Designing an antibody Fv against a Paenibacillus DUF2642 protein

A lysine on a strand of the target, a DUF2642 domain-containing protein from Paenibacillus, offers a binder two kinds of chemistry: a charged tip for polar partners and a hydrocarbon stem to lean against. All structures and binding effects described here are predicted by computation; none has been measured at the bench.

Target sequence: MNQPYAVQPQPIFEVQPFVVQALQSLLGQTLVLETPRGSVSGALKDVKPDHVVVHGTDGNLYFVAVCHIIWIMPVK

Starting design: VH: EVQLVQSGAEVKKPGSSVKVSCKASGYPFSINLLSWVRQAPGQGLEWMGEIIPIYGSTYYAQKFQGRVTITADESTSTAYMELSSLRSEDTAVYYCARLIHSENNPPYWGQGTLVTVSS VL: NFMLTQPHSVSESPGKTVTISCTRSSGSIGDIIIQWYQQRPGSAPTTVIYRNSKRPSGVPDRFSGSIDSSSNSASLTISGLKTEDEADYYCQSYDDLASVYVFGGGTKLTVL

Co-folded model of the target and the binder:
Amino acid sequence: MNQPYAVQPQPIFEVQPFVVQALQSLLGQTLVLETPRGSVSGALKDVKPDHVVVHGTDGNLYFVAVCHIIWIMPVK
Amino acid sequence: EVQLVQSGAEVKKPGSSVKVSCKASGYPFSINLLSWVRQAPGQGLEWMGEIIPIYGSTYYAQKFQGRVTITADESTSTAYMELSSLRSEDTAVYYCARLIHSENNPPYWGQGTLVTVSS
Amino acid sequence: NFMLTQPHSVSESPGKTVTISCTRSSGSIGDIIIQWYQQRPGSAPTTVIYRNSKRPSGVPDRFSGSIDSSSNSASLTISGLKTEDEADYYCQSYDDLASVYVFGGGTKLTVL
């Protein structure tokens, strides 16, 4: 007879659905995201549950983890 | 080395559609923006739209909204641009281009595909 | 939305220096990053300057790019002109507010 369970793994990362919902409302718009490594400014190209894609004003394409976003500032 | 190799020239009738392919190599295709740009005879460069291949996320210039569809196939590293309801003014050379840039990664262009729209 | 304005044509003699301008219509040139493309007749564009002033591998050092805030413009400078430099030249940037790429109208360089 197998035990129904023994150890439940703990998640390493959490999905933040309200932050994701806010970011989805900004899709296609320009924003500033603050991260622990500094700000990323640019056009919001895609929103996924665990990260976003930003075409930065510096020409780079950024894949920014949602869990590392400190604040979001819309820029029109 | 980065290469963007496009499908061959096409002759189309007004009202039809064209689909141009662009096979990429030498860089991480799936996570880089790829653009389509056209150039009518004797004219300048006109950006049409772009795709993020890994997600299929697209953005189109307002002029082409509703007529252009850009897609990507990650398994073959190939992007496609389809332009519908063709008119004679759509006669142009169509380029795929990786216009995004970073340190030591300049923009790169495909060889171009001539599309001629005539009756 | 902003535009990038270039002269329609420029000409200069072999061995001399030419400068092609690219003026931003609204907003500061310092807030965007300029690329320069060379297009010979019948050929695809190729990058000669990117990120304002960097040369891709294989581009001669006689090609240089610069930014001038006072005139709100970017410049492509080609020194030691050769007949093979005869081409159309386009500047290009990205308008992040409009989420579009912007090209200058192009400049035809004639080497006489």

Binder residues carry the label VH or VL, and unlabelled residues are the target's. Numbering is sequential along each chain.

That lysine is Lys45. At the start it forms a salt bridge with VH Glu50, hydrogen-bonds to VL Tyr94 and rests against VH Tyr59. Nearby, VH loops cover Val53, Leu61 and Phe63, and both chains meet at His55. Each mutant is built from and compared with the parent, the best design so far.

1. What happens with VH Ser57Thr and VL Ile33Val together? Result: predicted binding is about the same, and the parent stays. In CDR-H2, threonine keeps serine's hydrogen bond to Asp46 and adds packing against it. In CDR-L1, the shorter valine only grazes Asp58, where isoleucine rests firmly. The effects may cancel, or both may be small.

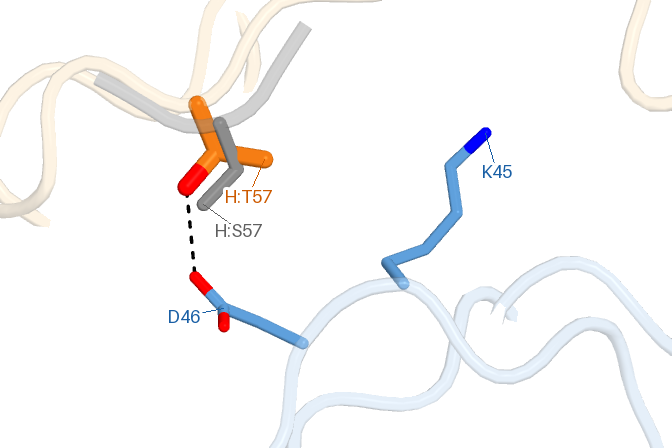
VH Ser57Thr beside Lys45 and Asp46, with the old side chain gray, the new one orange and target residues blue. These views use one predicted model apiece and draw its polar contacts as dashes; the discussion ignores those that don't recur across predictions.

2. What about VH Ile52Met with VH Tyr55His, both in CDR-H2? Result: a large predicted loss. In the parent, both residues touch Val53, and the tyrosine also lies against Lys48 and Phe63 and hydrogen-bonds to His51. The mutant cannot be placed reliably on the target, so its contacts are unknown, and neither substitution can be blamed alone.

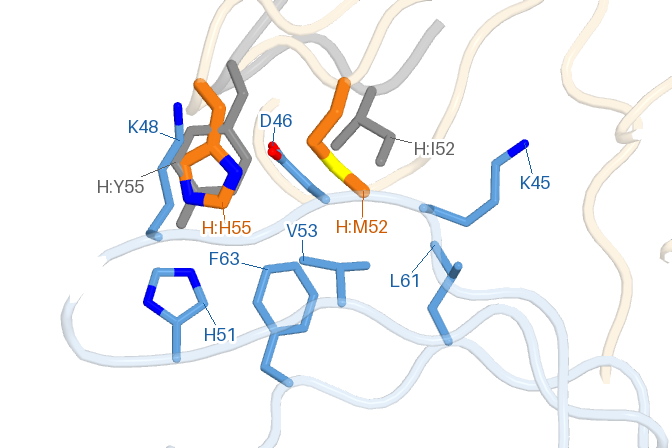
VH Ile52Met and VH Tyr55His near Lys48, His51, Val53 and Phe63.

3. How does VL Tyr94Trp, in CDR-L3, fare? Result: no appreciable change in predicted binding, so the parent stands. Tyrosine hydrogen-bonds to Lys45 and leans on His55, while tryptophan gives up the bond and lies against both. The broader ring plausibly repays the missing hydroxyl.

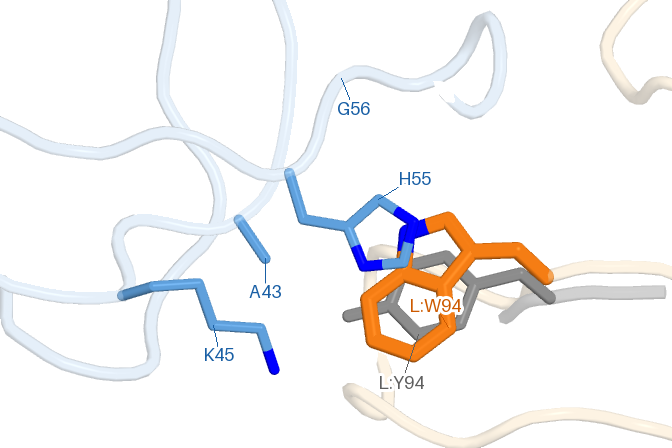
VL Tyr94Trp among Ala43, Lys45, His55 and Gly56.

4. Does moving a methyl branch in CDR-L3, with VL Leu97Ile, matter? Result: the prediction hardly moves, and leucine stays. Leucine packs against Thr30, whereas isoleucine engages it through a backbone hydrogen bond. Either nonpolar isomer seems acceptable.

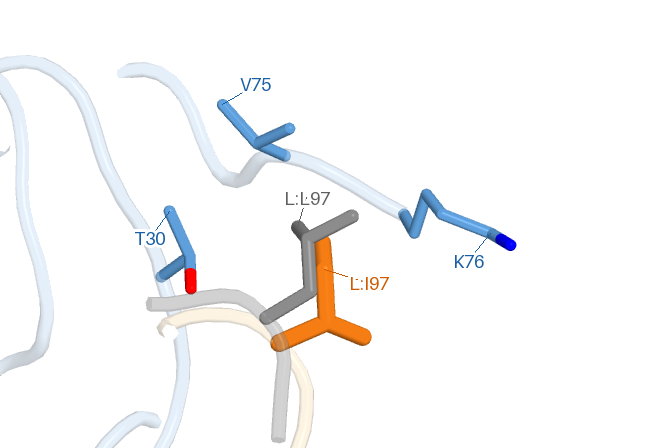
VL Leu97Ile beside Thr30, Val75 and Lys76.

5. What follows from VH Ile100Leu with VL Leu97Phe? Result: a predicted tie, and neither is kept. In CDR-H3, leucine retains isoleucine's contact with His55 and adds Leu61. The phenylalanine reaches beyond Thr30 to Val75 and Lys76, while VL Asp96 loses touch with Thr57. Covering more surface does not necessarily improve a design.

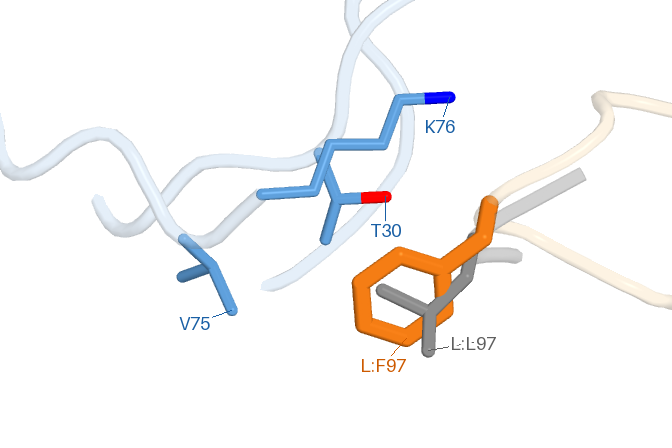
VL Leu97Phe with Thr30, Val75 and Lys76.

6. What if VL Tyr94Trp is paired with VL Ser99Asn in the same loop? Result: a large predicted gain, and this mutant becomes the parent. Serine only brushes Lys45, but the longer asparagine hydrogen-bonds to it, an amide oxygen being a natural partner for lysine. Tryptophan drops tyrosine's bond to Lys45 and settles against Ala43 and His55, while VL Tyr101 eases away from His55. Since tryptophan alone is neutral in mutant 3, the gain appears to need the asparagine, either by itself or in concert with the larger ring.

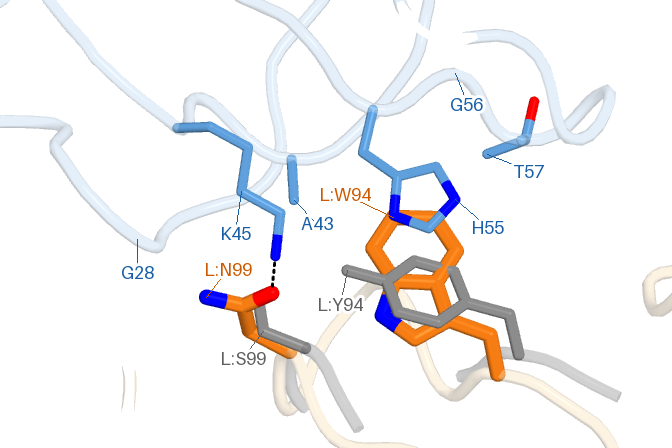
VL Tyr94Trp and VL Ser99Asn around Gly28, Ala43, Lys45 and His55.

7. Where do VH Tyr55Lys and VL Asp96Leu take us? Result: to a large predicted loss. The parent's tyrosine spans Asp46, Lys48, His51, Val53 and Phe63, and its CDR-L3 aspartate hydrogen-bonds to Thr30. No trustworthy arrangement emerges for the mutant. A flexible lysine may be a poor stand-in for a ring next to Lys48, but the leucine could also contribute.

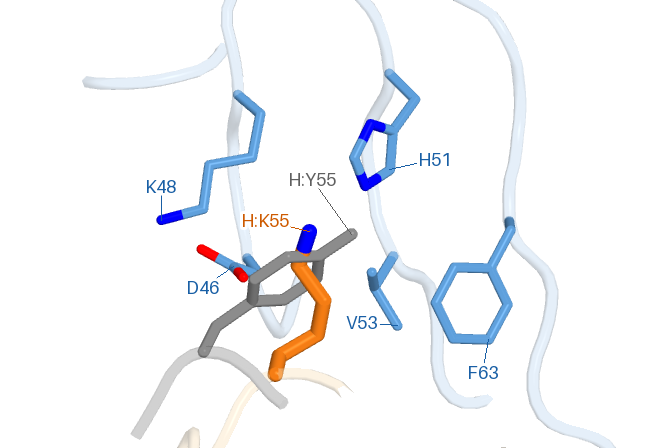
VH Tyr55Lys among Asp46, Lys48, His51, Val53 and Phe63.

8. What does VL Leu97Tyr do? Result: the predicted loss is large. Tyrosine keeps leucine's contact with Thr30 and adds Lys76, but VL Trp94 trades Ala43 for Gly59, VH Tyr55 leaves Asp46, and VH Ile100 leaves Leu61. Phenylalanine is tolerated in mutant 5, so the hydroxyl may be the trouble, although the surrounding sequence differs too.

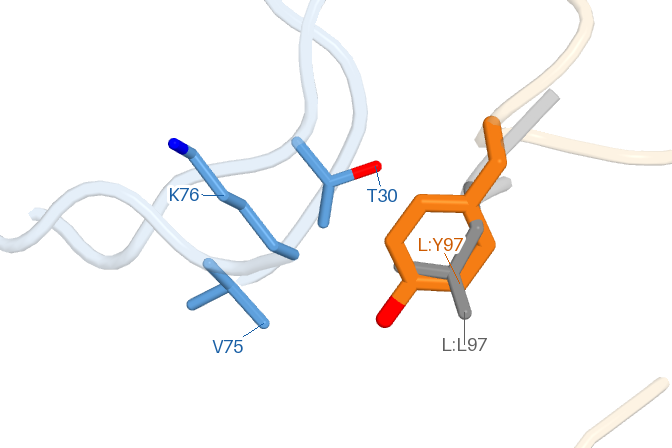
VL Leu97Tyr beside Thr30, Val75 and Lys76.

9. How about VH Leu33Asn, in CDR-H1? Result: it brings a large predicted loss. Leucine bridges His55 and Leu61, whereas asparagine holds only Leu61. VH Tyr59 also loses its hydrogen bond to the Leu44 backbone, though VL Tyr101 returns to His55. A polar amide probably suits this packed spot less well than a hydrocarbon of similar size.

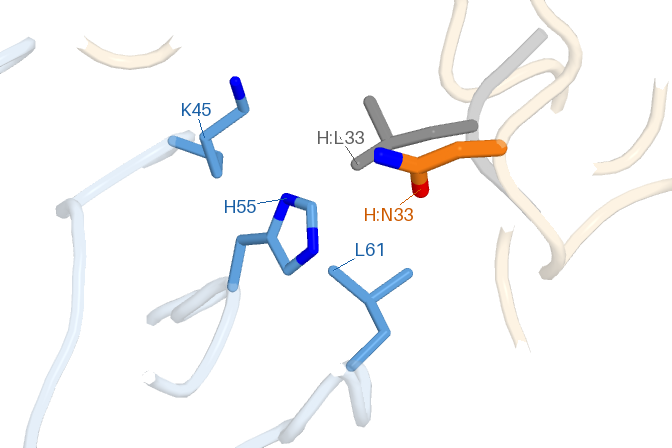
VH Leu33Asn facing Lys45, His55 and Leu61.

10. What would you expect from VL Leu97Ser? Result: a large loss in predicted binding. Serine merely skims Gly28 and Thr30, giving up leucine's packing on the latter. Elsewhere, VH Tyr55 parts from Asp46, VH Tyr59 from the Leu44 backbone and VL Trp94 from Ala43. Nonpolar bulk here may help seat the whole Fv.

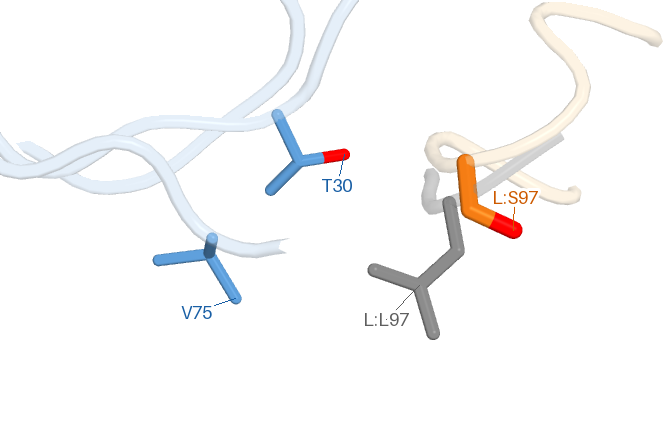
VL Leu97Ser near Thr30 and Val75.

11. How does CDR-H1 respond to VH Ile31Val plus VH Leu33His? Result: with a large predicted loss. Valine still touches Phe63, and histidine keeps His55 and Leu61 while adding Lys45, although the VH Tyr59 bond to Leu44 disappears. These contacts do not fully explain the drop. Polarity at VH position 33 is a reasonable suspect given mutant 9, but this pair does not isolate it.

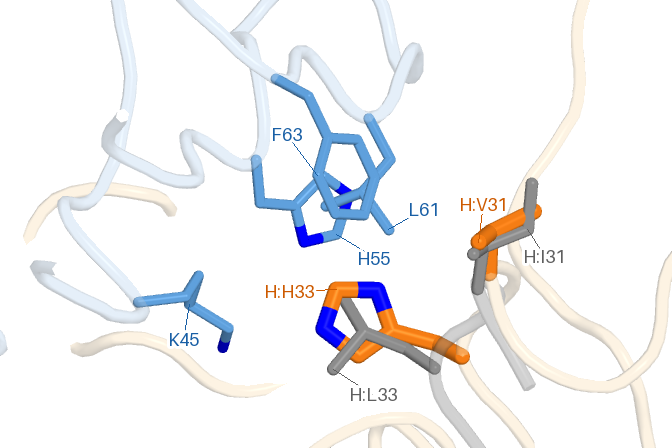
VH Ile31Val and VH Leu33His with Lys45, His55, Leu61 and Phe63.

12. What comes of VH Tyr55Val with VL Tyr101Glu? Result: a predicted loss. Valine retains only Phe63 from the tyrosine's broad footprint, and the His51 hydrogen bond goes. In CDR-L3, glutamate finds no lasting partner where tyrosine grazes His55. The Fv shifts, bringing VH Ile52 onto Leu61 and Phe63 and moving VH Leu33 from His55 to Lys45. Either substitution could be responsible.

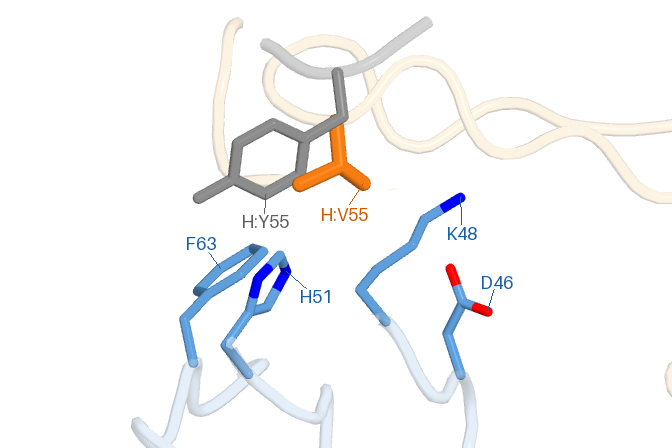
VH Tyr55Val near Asp46, Lys48, His51 and Phe63, with the old binder laid onto the new pose.

13. And VL Tyr101Leu by itself? Result: predicted binding suffers a large loss. The parent's tyrosine hardly reaches His55, yet with leucine the complex has no dependable geometry. So faint a contact cannot account for this; perhaps the ring supports CDR-L3 or the pairing of VH with VL.

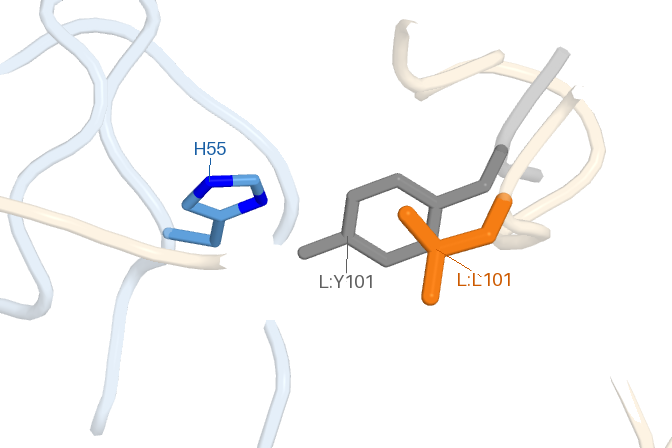
VL Tyr101Leu beside His55.

14. What is the effect of VH Ile100Ser with VL Trp94Ser? Result: the pair gives a large predicted loss. In the parent, both side chains press on His55, with isoleucine also on Leu61 and tryptophan on Ala43. The VH serine just brushes Gly59, and the VL serine makes no stable contact. New interactions, including a hydrogen bond from VH His101 to the Asp58 backbone, apparently cannot replace the bulk around His55.

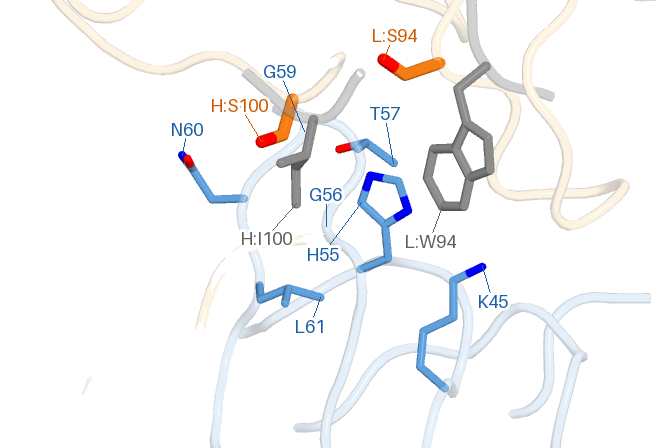
VH Ile100Ser and VL Trp94Ser around Lys45, His55, Gly59 and Leu61.

15. How does VL Asp96Ser compare? Result: a predicted gain, making this the new parent. Serine keeps the backbone hydrogen bond to Thr30 but gives up aspartate's side-chain bond there and its packing on Thr57. The contacts do not explain the improvement. One possibility is that a charged carboxylate costs more to pull out of water than its interactions return.

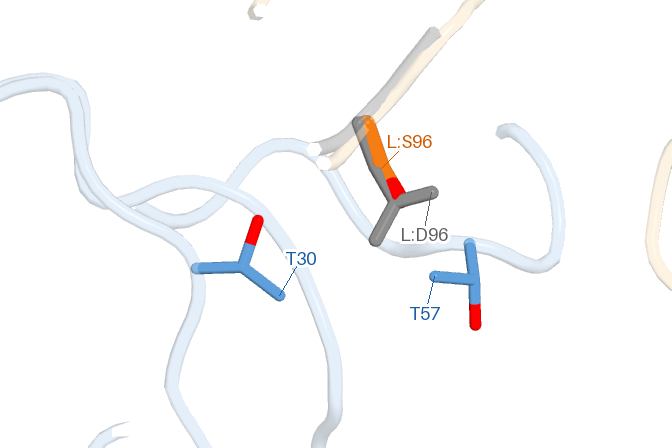
VL Asp96Ser beside Thr30 and Thr57.

16. What do VH Ile31Val and VH Ile100Leu do together? Result: predicted binding holds level, and the parent is retained. Valine covers Phe63 as isoleucine does, and leucine touches His55 as well as the parent's Leu61. Both positions seem to accept similar aliphatic side chains, which strengthens the suspicion against histidine in mutant 11.

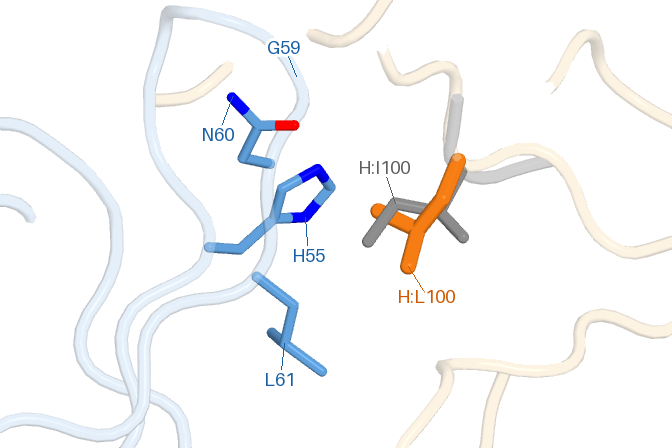
VH Ile100Leu among His55, Gly59, Asn60 and Leu61.

17. What about VH Ser102Thr with VL Leu97Met? Result: essentially no predicted change, so neither carries forward. In CDR-H3, threonine skims Asn60 just as serine does. Methionine keeps Thr30 and extends to Val75 and Lys76, like the earlier phenylalanine, again without evident benefit.

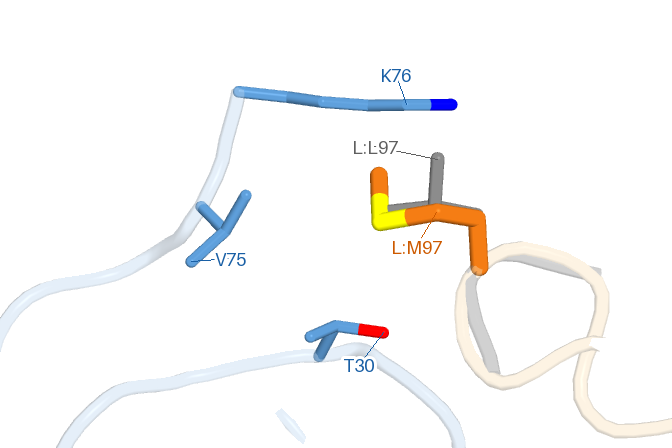
VL Leu97Met with Thr30, Val75 and Lys76.

18. How do VH Ile52Leu and VL Ile33Lys fare? Result: they yield a predicted gain, and both are kept. Leucine stays on Val53 but releases Lys45, while the new lysine lies against Asp58 as isoleucine does. VH Ile100 regains His55, VH His101 settles on Gly59 with a backbone-to-backbone hydrogen bond, and VH Tyr55 leaves Val53. A positive charge near Asp58 may help, though no salt bridge appears and neither substitution can claim the credit alone.

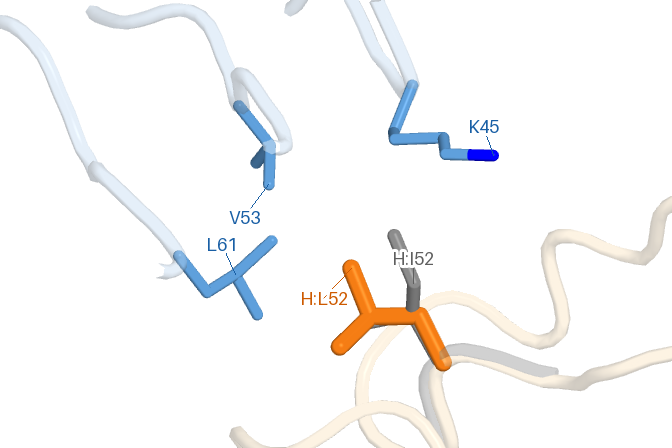
VH Ile52Leu beside Lys45, Val53 and Leu61.

Mutant 18 is the best of the series, carrying VH Ile52Leu, VL Ile33Lys, VL Tyr94Trp, VL Asp96Ser and VL Ser99Asn. It shows a large predicted gain over the start, with moderate confidence in the modelled interface.

Final design: VH: EVQLVQSGAEVKKPGSSVKVSCKASGYPFSINLLSWVRQAPGQGLEWMGEILPIYGSTYYAQKFQGRVTITADESTSTAYMELSSLRSEDTAVYYCARLIHSENNPPYWGQGTLVTVSS VL: NFMLTQPHSVSESPGKTVTISCTRSSGSIGDIKIQWYQQRPGSAPTTVIYRNSKRPSGVPDRFSGSIDSSSNSASLTISGLKTEDEADYYCQSWDSLANVYVFGGGTKLTVL

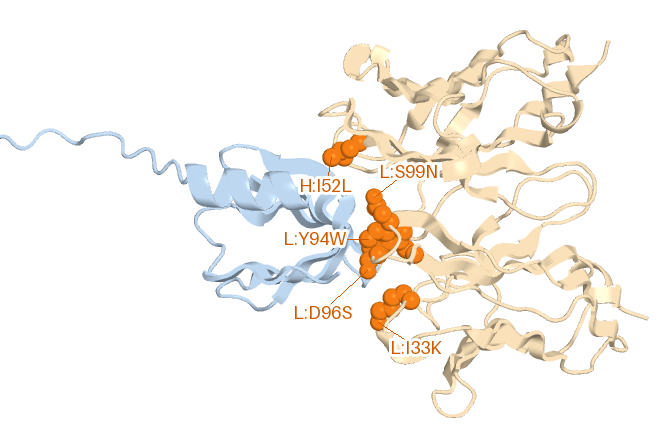
The whole final complex, with the target pale blue, the binder pale orange and side chains that differ from the start as orange spheres.

What, then, does this target want? The predictions favor polar partners for the tip of Lys45, supplied by VH Glu50 and VL Asn99, with the rings of VH Tyr59 and VL Trp94 alongside. Around His55 and Leu61 they favor nonpolar bulk: VH Leu33, isoleucine or leucine at VH position 100, and aromatic rings at VL positions 94 and 101. Aliphatic side chains at VH positions 31 and 52 cover Phe63 and Val53. VH Tyr55, bonded to His51, looks worth keeping, since every mutant replacing it shows a predicted loss, though always alongside another substitution.

Near Thr30, the predictions prefer serine to aspartate at VL position 96 and a sizeable nonpolar residue at VL position 97. Near Asp58, they favor VL Lys33, at least in company with VH Leu52. They argue against polar residues at VH position 33, serine or tyrosine at VL position 97, shrinking the side chains around His55, and assuming that a residue with little target contact is free to change.